# Mutating a nanobody against a pyridoxal-phosphate dependent enzyme

The target, a pyridoxal-phosphate dependent enzyme from Actinomycetes (possibly one domain of it): MGLELAGATTHFDAALIALGGGALATGVGHVMKSIRPEVDVICIQPHGAPAMTYSWHERRVITTDSTNTIADGVAGRHPIPAVLDDLLVVADDAILVHETSIIAGMKMLHDHAGLIVEPSAALGIAAIIEDPYRFAGRHVVTIVCGSNVDLDTYHRWIDGAPTVPK

The starting binder, a nanobody: QVQLVESGGGLVQAGGSLRLSCAASGSFFGISNMGWYRQAPGKQREVVATSSASNRAFYADSVKGRFTISRDNDKNTVDLQMNNLKPEDTADYYCRAYVSRYRGPSSEYWGQGTQVTVSS

Here is the predicted structure of the unmutated complex.
């Protein structure tokens, strides 16, 4: 994943990466810092699963008692210390997004790109929706990976039904 | 509650320099992005410069080489050193921070703005 982004010929200013246990974010982050060190690496969690984002800002491991998000692919409570240490080196920022923005991001991926994705794949789009002033005038990339989603659950999210992660 | 307070605006002759400062205070977990935006009369608000939590800077093309952003994470401040000012830099300058709060998603906060006027 990170080598594919680093090998792209298109200029971009920032990469928006889903942050769960940290494997994707640290992998992409290390490649970016090595090959495209000018790219801002921004990690995104749902506010219902904030442990790594809290830990990153506090520069120490912070655990949480529970998670509450439709983005169950990133719903971690217990940051691994070695992963946090890596993330402190390679991430330039970490932010929390609303569940409603995740759903809006999933809709945008379907409506404009024809992709049915799981909620964690929409975290980058959710961040843009919530913070447009930060990204205005910039070339931004996000990783859209993961379509392991139950279609009935997907339609409930997209059609405005209350969220119930499976 | 988060508050951003700007200072350092004013009137300056073309070619001159100003330094803007912004301090964040209040109850928050951490600050993600901090930066400066500007709005001239009749125009849309635009980015000038931003700094990530890791002190990575971004600059609009119109200010590269003339402006320098610096961020102090211990004091929760972001400063904008503006050199070689031009009349087209005249605008209201706004500090913006994207803040991680206790119990909730990250959120944007804006200062009240500080006026910069560059006379020819």
């Amino acid at each position: 994943m990170g080598l594919e982004l680093a090998g792209a010929t298109t200029h971009f200013d920032a990469a928006l990466i889903a942050l769960g246990g940290g494997a994707l974010a640290t992998g992409v982050g290390h490649v970016m810092k090595s090959i495209r060190p000018e790219v801002d690496v921004i990690c995104i969690q749902p506010h219902g699963a904030p442990a790594m984002t809290y830990s990153w800002h506090e520069r120490r491991v912070i655990t949480t008692d529970s998670t509450n998000t439709i983005a169950d692919g990133v719903a971690g409570r217990h940051p691994i210390p070695a992963v946090l240490d890596d993330l402190l080196v390679v991430a330039d920022d970490a932010i929390l997004v609303h569940e409603t923005s995740i759903i809006a991001g999933m809709k945008m991926l379907h409506d404009h790109a024809g992709l049915i994705v799981e909620p964690s794949a929409a975290l980058g789009i959710a961040a843009i929706i919530e913070d447009p002033y930060r990204f205005a005038g910039r070339h931004v990339v996000t990783i859209v990976c993961g379509s392991n989603v139950d279609l009935d659950t997907y339609h409930r999210w997209i059609d405005g039904a209350p969220t119930v992660p499976k | 509650q988060v508050q951003l307070v700007e200072s350092g605006g004013g009137l300056v002759q073309a070619g001159g320099s100003l330094r803007l400062s912004c301090a964040a205070s209040g109850s928050f977990f951490g600050i993600s992005n901090m930066g400066w935006y500007r709005q001239a009369p009749g125009k849309q608000r635009e980015v000038v410069a931003t700094s990530s939590a890791s002190n990575r800077a971004f600059y609009a093309d119109s200010v590269k080489g003339r402006f320098t952003i610096s961020r102090d994470n211990d004091k929760n401040t972001v400063d904008l050193q503006m050199n070689n000012l031009k009349p087209e830099d005249t605008a209201d300058y706004y500090c913006r921070a994207y803040v991680s709060r206790y119990r909730g998603p990250s959120s944007e906060y804006w200062g009240q703005g500080t006026q910069v006027t560059v006379s020819s």

The site on the target includes a helical patch (T53, Y54, W56, H57), an acidic stretch (D92, D93) and a charged region (E130, D131, R134, R138) around Y133. The nanobody meets it with all three CDR loops and some framework residues. Numbering is sequential along each chain and follows no antibody scheme.

Every structure and outcome here comes from computer prediction, and no binding was measured. Each step mutates the current lead, initially the starting binder, and is compared with it.

## S100D + Y102S

Is S100D + Y102S a predicted upgrade over the current lead? No, it's a downgrade. In CDR3, S100 has no steady target contact and Y102 only grazes target E58. The variant adds a charge and removes a ring, but has no reliable pose, so the contacts don't explain the loss.

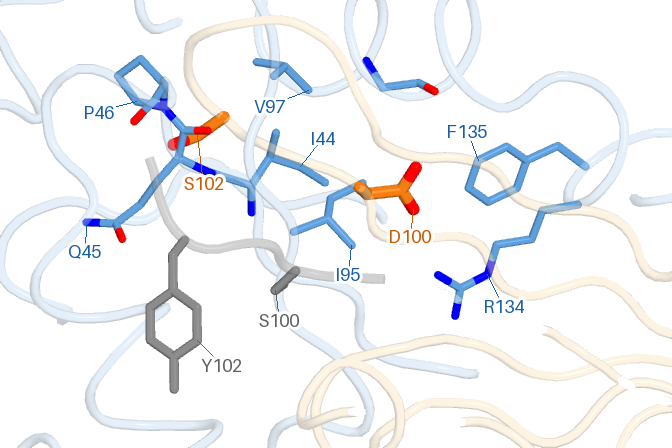
S100D + Y102S overlaid on the earlier pose near target I95, V97 and R134, with old side chains gray, new ones orange and target residues blue. The close-ups each come from a single predicted structure, whose polar contacts are dashed; the text follows the consensus of the predictions, so the two can differ.

## G30N + P105L

Is complex formation predicted to be favored or disfavored by G30N + P105L? Disfavored. G30 in CDR1 brushes target H57, and P105 in CDR3 rests against target H98. The variant cannot be placed with confidence. Losing proline's rigidity may matter, but the two mutations cannot be separated.

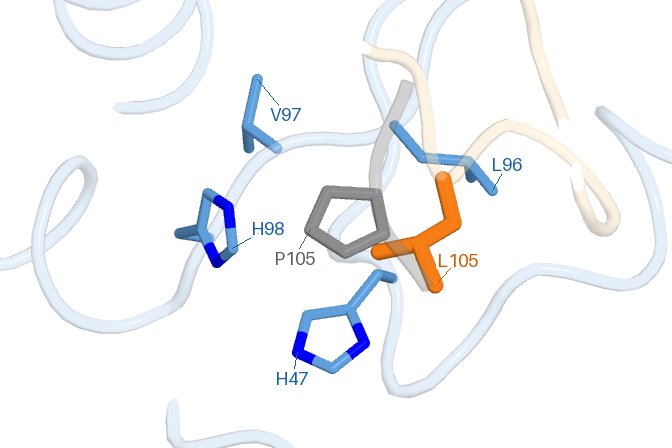
P105L overlaid on the earlier pose near target H47, L96 and H98.

## G30A + F58L

What consequence does G30A + F58L have for predicted binding? It becomes weaker, and no dependable pose emerges. Alanine adds a methyl where G30 skims target H57, while leucine replaces the CDR2 ring lying against target R138. Aromatic faces suit arginine's flat, charged end, so that loss is a plausible cause.

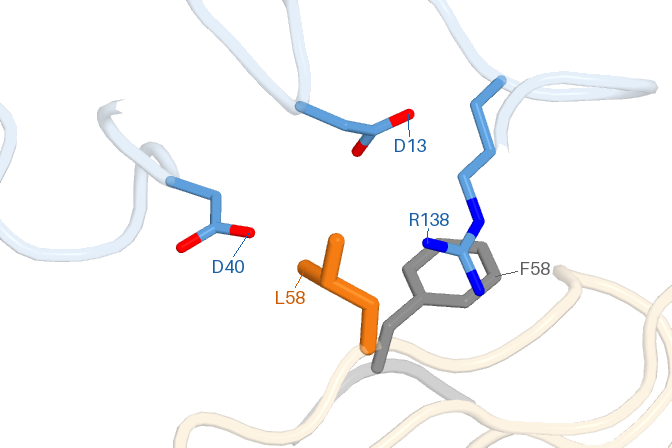
F58L with target D13, D40 and R138.

## T50E + S52K

Would the T50E + S52K variant be expected to lose grip on the target? Yes, its grip would loosen. In CDR2, T50 hydrogen-bonds to target R138, and S52 to the backbone of target D92. The new charges look complementary, yet the pose becomes uncertain. Long side chains may not fit where short hydroxyls do.

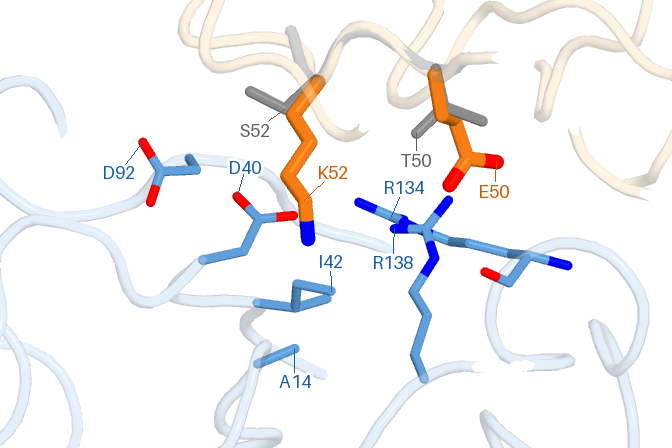
T50E + S52K overlaid on the earlier pose near target D40, D92 and R138.

## S52V + S54G

Would S52V + S54G make a stronger or a weaker candidate for binding? Weaker, the prediction suggests. Both CDR2 serines hydrogen-bond to target D92 and sit against it. The variant lacks both hydroxyls and has no trustworthy pose, and this step alone cannot say which mutation is responsible.

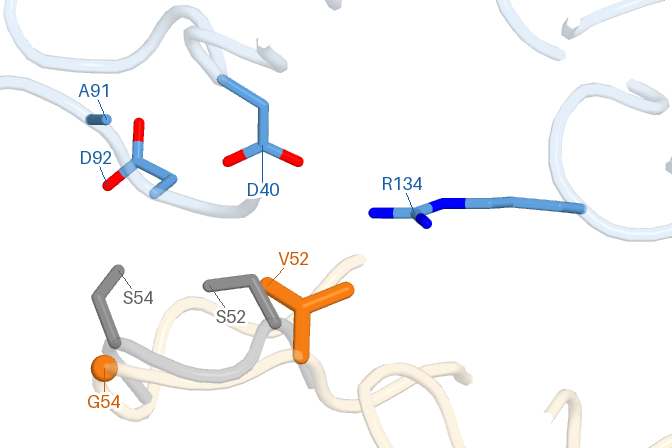
S52V + S54G with target D40, A91 and D92.

## Y98W

Is Y98W a predicted upgrade over the current lead? No, it's a downgrade. Y98 in CDR3 leans on target D131, whereas the tryptophan variant finds no convincing placement. The larger ring, which lacks a hydroxyl, may suit this acidic spot poorly.

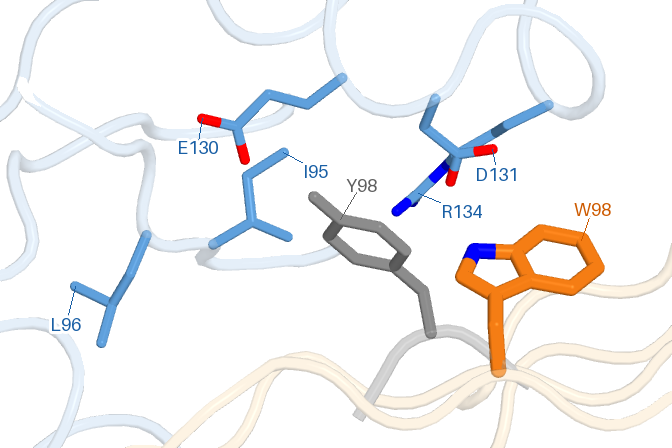
Y98W with target E130, D131 and R134.

## S106V

Does S106V favor or disfavor the modeled complex? It disfavors it, leaving the pose unresolved. S106 in CDR3 makes only glancing contact with target L96, which does not explain the loss. Valine's branch next to the backbone may constrain the loop.

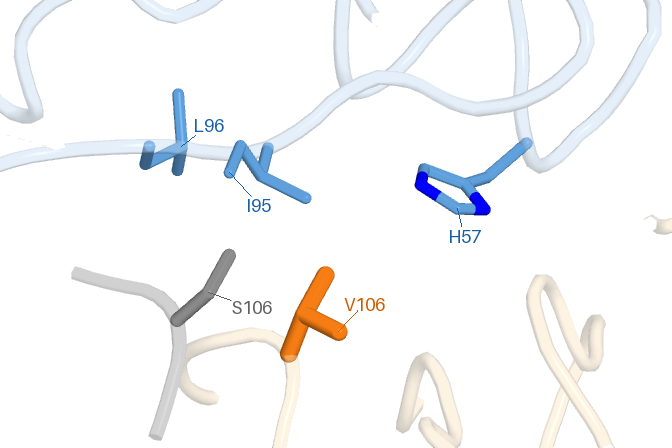
S106V with target H57, I95 and L96.

## I31V + A53M

What does I31V + A53M do to predicted binding? It weakens it. I31 in CDR1 hardly reaches target H57, while A53 in CDR2 nestles against target W56 and shares a backbone hydrogen bond with target D92. Methionine may crowd that spot, though the paired change and the lack of a reliable pose leave this open.

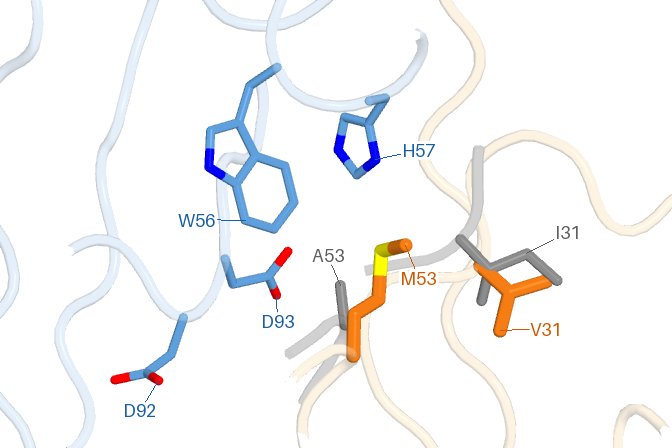
I31V + A53M with target W56, H57 and D92.

## S54G

Would the S54G variant be expected to lose grip on the target? No, its grip would tighten greatly, and it becomes the current lead. Glycine gives up serine's side-chain hydrogen bond and packing with target D92 but keeps the backbone hydrogen bond. Elsewhere, binder Y98 gains contact with target E130, and binder E108 no longer sits near the like-charged target D131.

Glycine may let the CDR2 turn settle more comfortably. The result also points to S52V as the likely liability in the earlier pair.

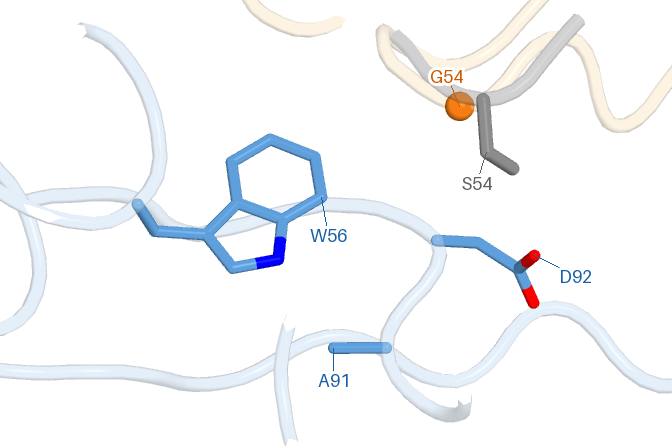
S54G with target W56, A91 and D92.

## N33D + S52T

Would N33D + S52T make a stronger or a weaker candidate? Far weaker, by prediction. In CDR1, D33 trades asparagine's hydrogen bond to target R134 for salt bridges with target R134 and R138. But T52 loses serine's hold on target D92 and D93, the pose shifts, and binder F29 leaves target T53, Y54 and H57. New salt bridges apparently cannot make up for a displaced interface.

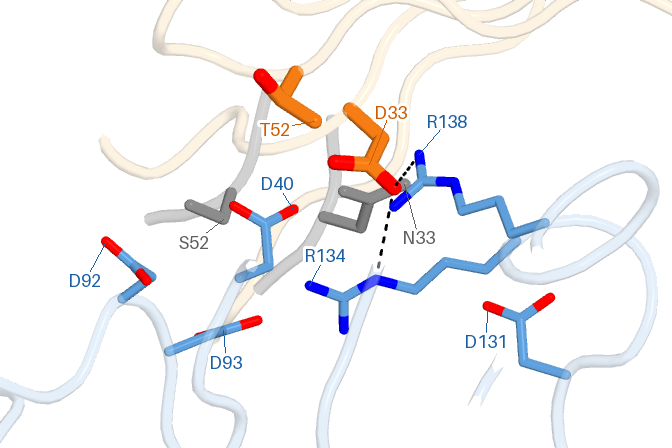
N33D + S52T with target D92, D93, R134 and R138.

## F58N

Is F58N a predicted upgrade over the current lead? No, it's a large downgrade. The ring's packing against target D13 and R138 gives way to hydrogen bonds with target D40 and R138. Binder R56 gains a salt bridge to target D40, but binder T50 loses its bond to target R138. The aromatic cover seems worth more than the new polar contacts.

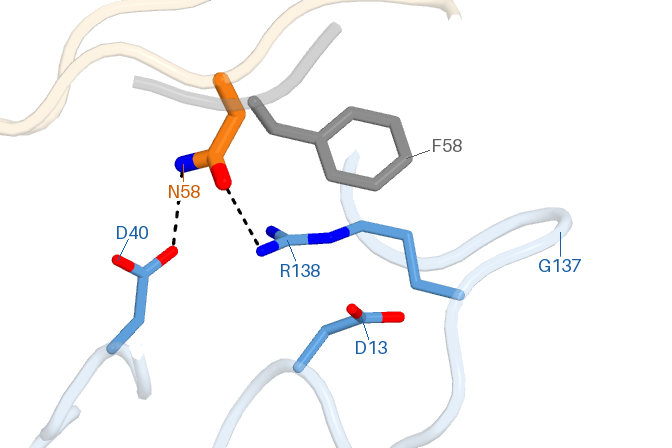
F58N with target D13, D40 and R138.

## G30F + N33D

Is complex formation predicted to be favored or disfavored by G30F + N33D? Favored, and this variant, which retains S54G, becomes the current lead. Where glycine only brushed target H57, F30 packs against target T53, H57 and L96, taking over those contacts from binder F29. D33 replaces a hydrogen bond to target R134 with a salt bridge, and binder R56 gains a bond to the backbone of target E38.

Both mutations make chemical sense, but neither can take sole credit. Since D33 is tolerated here, S52T looks the likelier cause of the earlier shift.

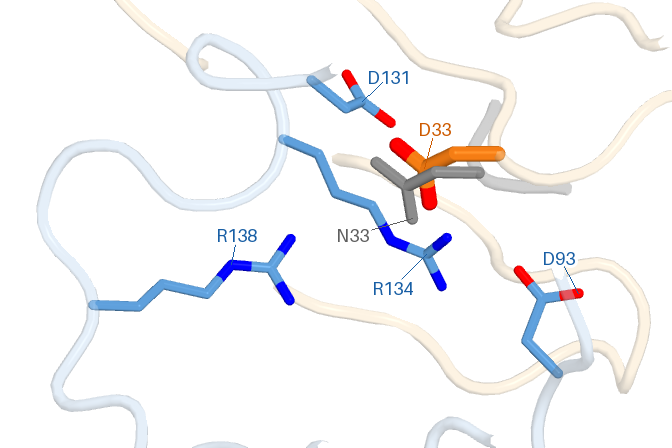
N33D with target D93, D131, R134 and R138.

## F58N on the updated lead

What consequence does F58N have for predicted binding now? Binding becomes weaker. Asparagine again swaps packing on target R138 for hydrogen bonds to target D40 and R138, and binder T50 again loses its bond, although binder S52 gains contact with target D92. The preference for the ring holds in both backgrounds.

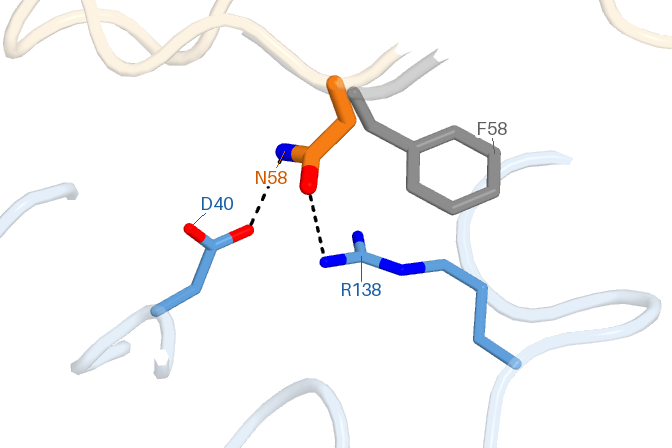
F58N with target D40 and R138.

## F58N + Y98S

Would the F58N + Y98S variant be expected to lose grip? Yes, its grip would loosen sharply. N58 makes the same exchange as before, again at the expense of binder T50's bond. Y98 hydrogen-bonds to target E130 and lies across target E130 and D131, whereas serine manages only a bond to target D131. The drop exceeds that of F58N alone, suggesting that tyrosine's reach and surface matter.

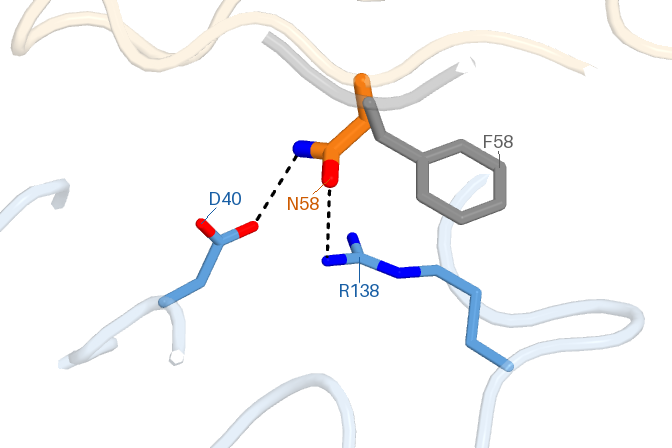
F58N with target D40 and R138.

## F29E + F30L

Would F29E + F30L make a stronger or a weaker candidate? Much weaker, the model suggests. F29 rests on target Y54, and F30 on target T53, H57 and L96, but neither replacement keeps a steady contact. The pose shifts, and despite new contacts elsewhere, CDR2 loses its packing on target W56 and two bonds to the backbone of target D92. The CDR1 rings probably help orient the whole binder.

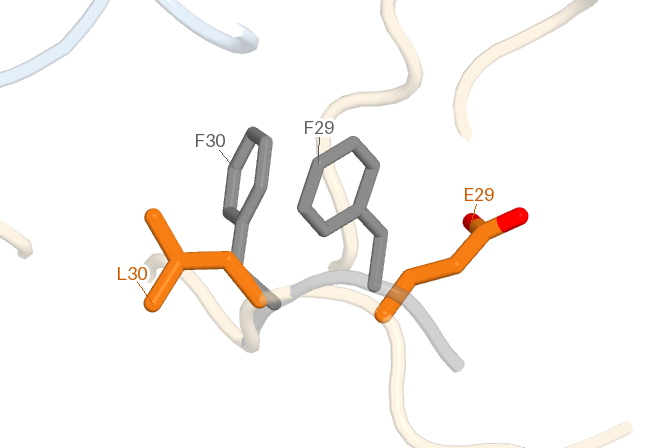
F29E + F30L, with the old binder overlaid on the new pose and no target residue close enough to draw.

## S106T

Is S106T a predicted upgrade over the current lead? No, it's a large downgrade. In this lead, S106 hydrogen-bonds to target H47 through both backbone and side chain. Threonine keeps only the side-chain bond, and binder D33 ends up near the like-charged target D131. As with valine, branching may disturb the loop.

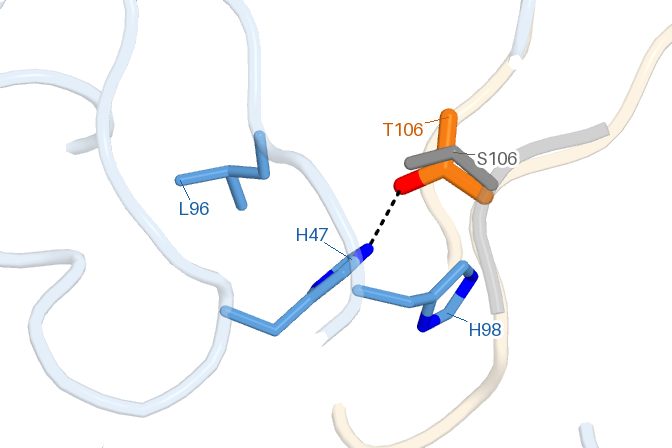
S106T with target H47, L96 and H98.

## F29L

Does F29L favor or disfavor the modeled complex? It strongly disfavors it. Leucine is hydrophobic but fails to keep the ring's contact with target Y54. The pose shifts, pulling binder F30 off target T53 and L96 and breaking binder S52's bond to target D92. New contacts with target Y133, A136 and R138 do not compensate. This single mutation suggests that position 29 needs its ring.

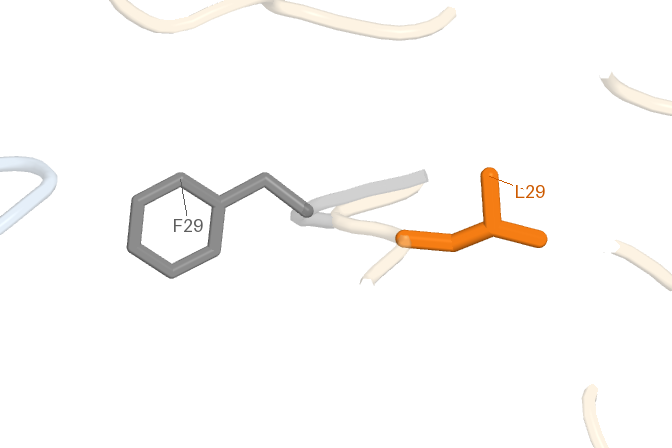
F29L, with the old binder overlaid on the new pose and no target residue close enough to draw.

## The resulting design

The best design overall carries G30F + N33D + S54G. It has a confidently modeled interface and is predicted to bind far better than the start.

Its sequence: QVQLVESGGGLVQAGGSLRLSCAASGSFFFISDMGWYRQAPGKQREVVATSSAGNRAFYADSVKGRFTISRDNDKNTVDLQMNNLKPEDTADYYCRAYVSRYRGPSSEYWGQGTQVTVSS

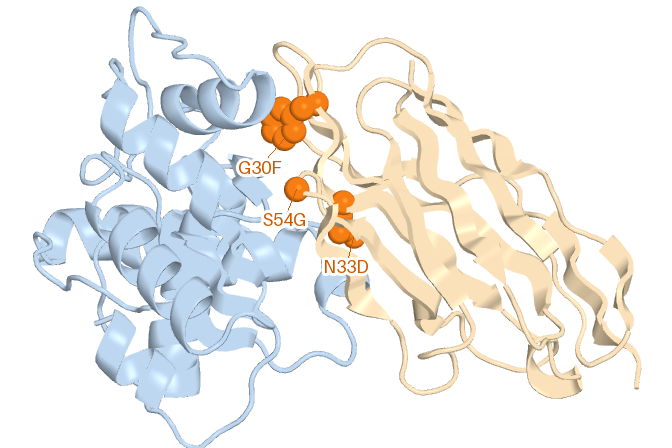
The final complex, with the target pale blue, the binder pale orange and the mutated side chains as orange spheres.

## What this target wants from a binder

The predictions favor aromatic rings at the main packing sites: binder F29 on target Y54, F30 on target T53, H57 and L96, F58 on target R138, and Y98 across target E130 and D131.

Near target D92 and W56, they favor a compact CDR2, with serine at 52, alanine at 53 and glycine at 54. Binder D33 pairs with target R134, T50 with target R138, and an unbranched S106 with target H47. The support for F30, D33, T50, S52 and A53 comes from paired mutations and is less direct.

Other modeled contacts go untested: binder Y37, R96 and W110 surround target Y133, R96 and R56 form salt bridges with target D131 and D40 respectively, and S32 bonds to target D93 and R134.

The predictions argue against replacing the rings with aliphatic or polar residues, enlarging Y98, adding bulk to the CDR2 turn, or branching at 52 or 106. An extra hydrogen bond or salt bridge is not expected to help if it costs aromatic packing or shifts the pose.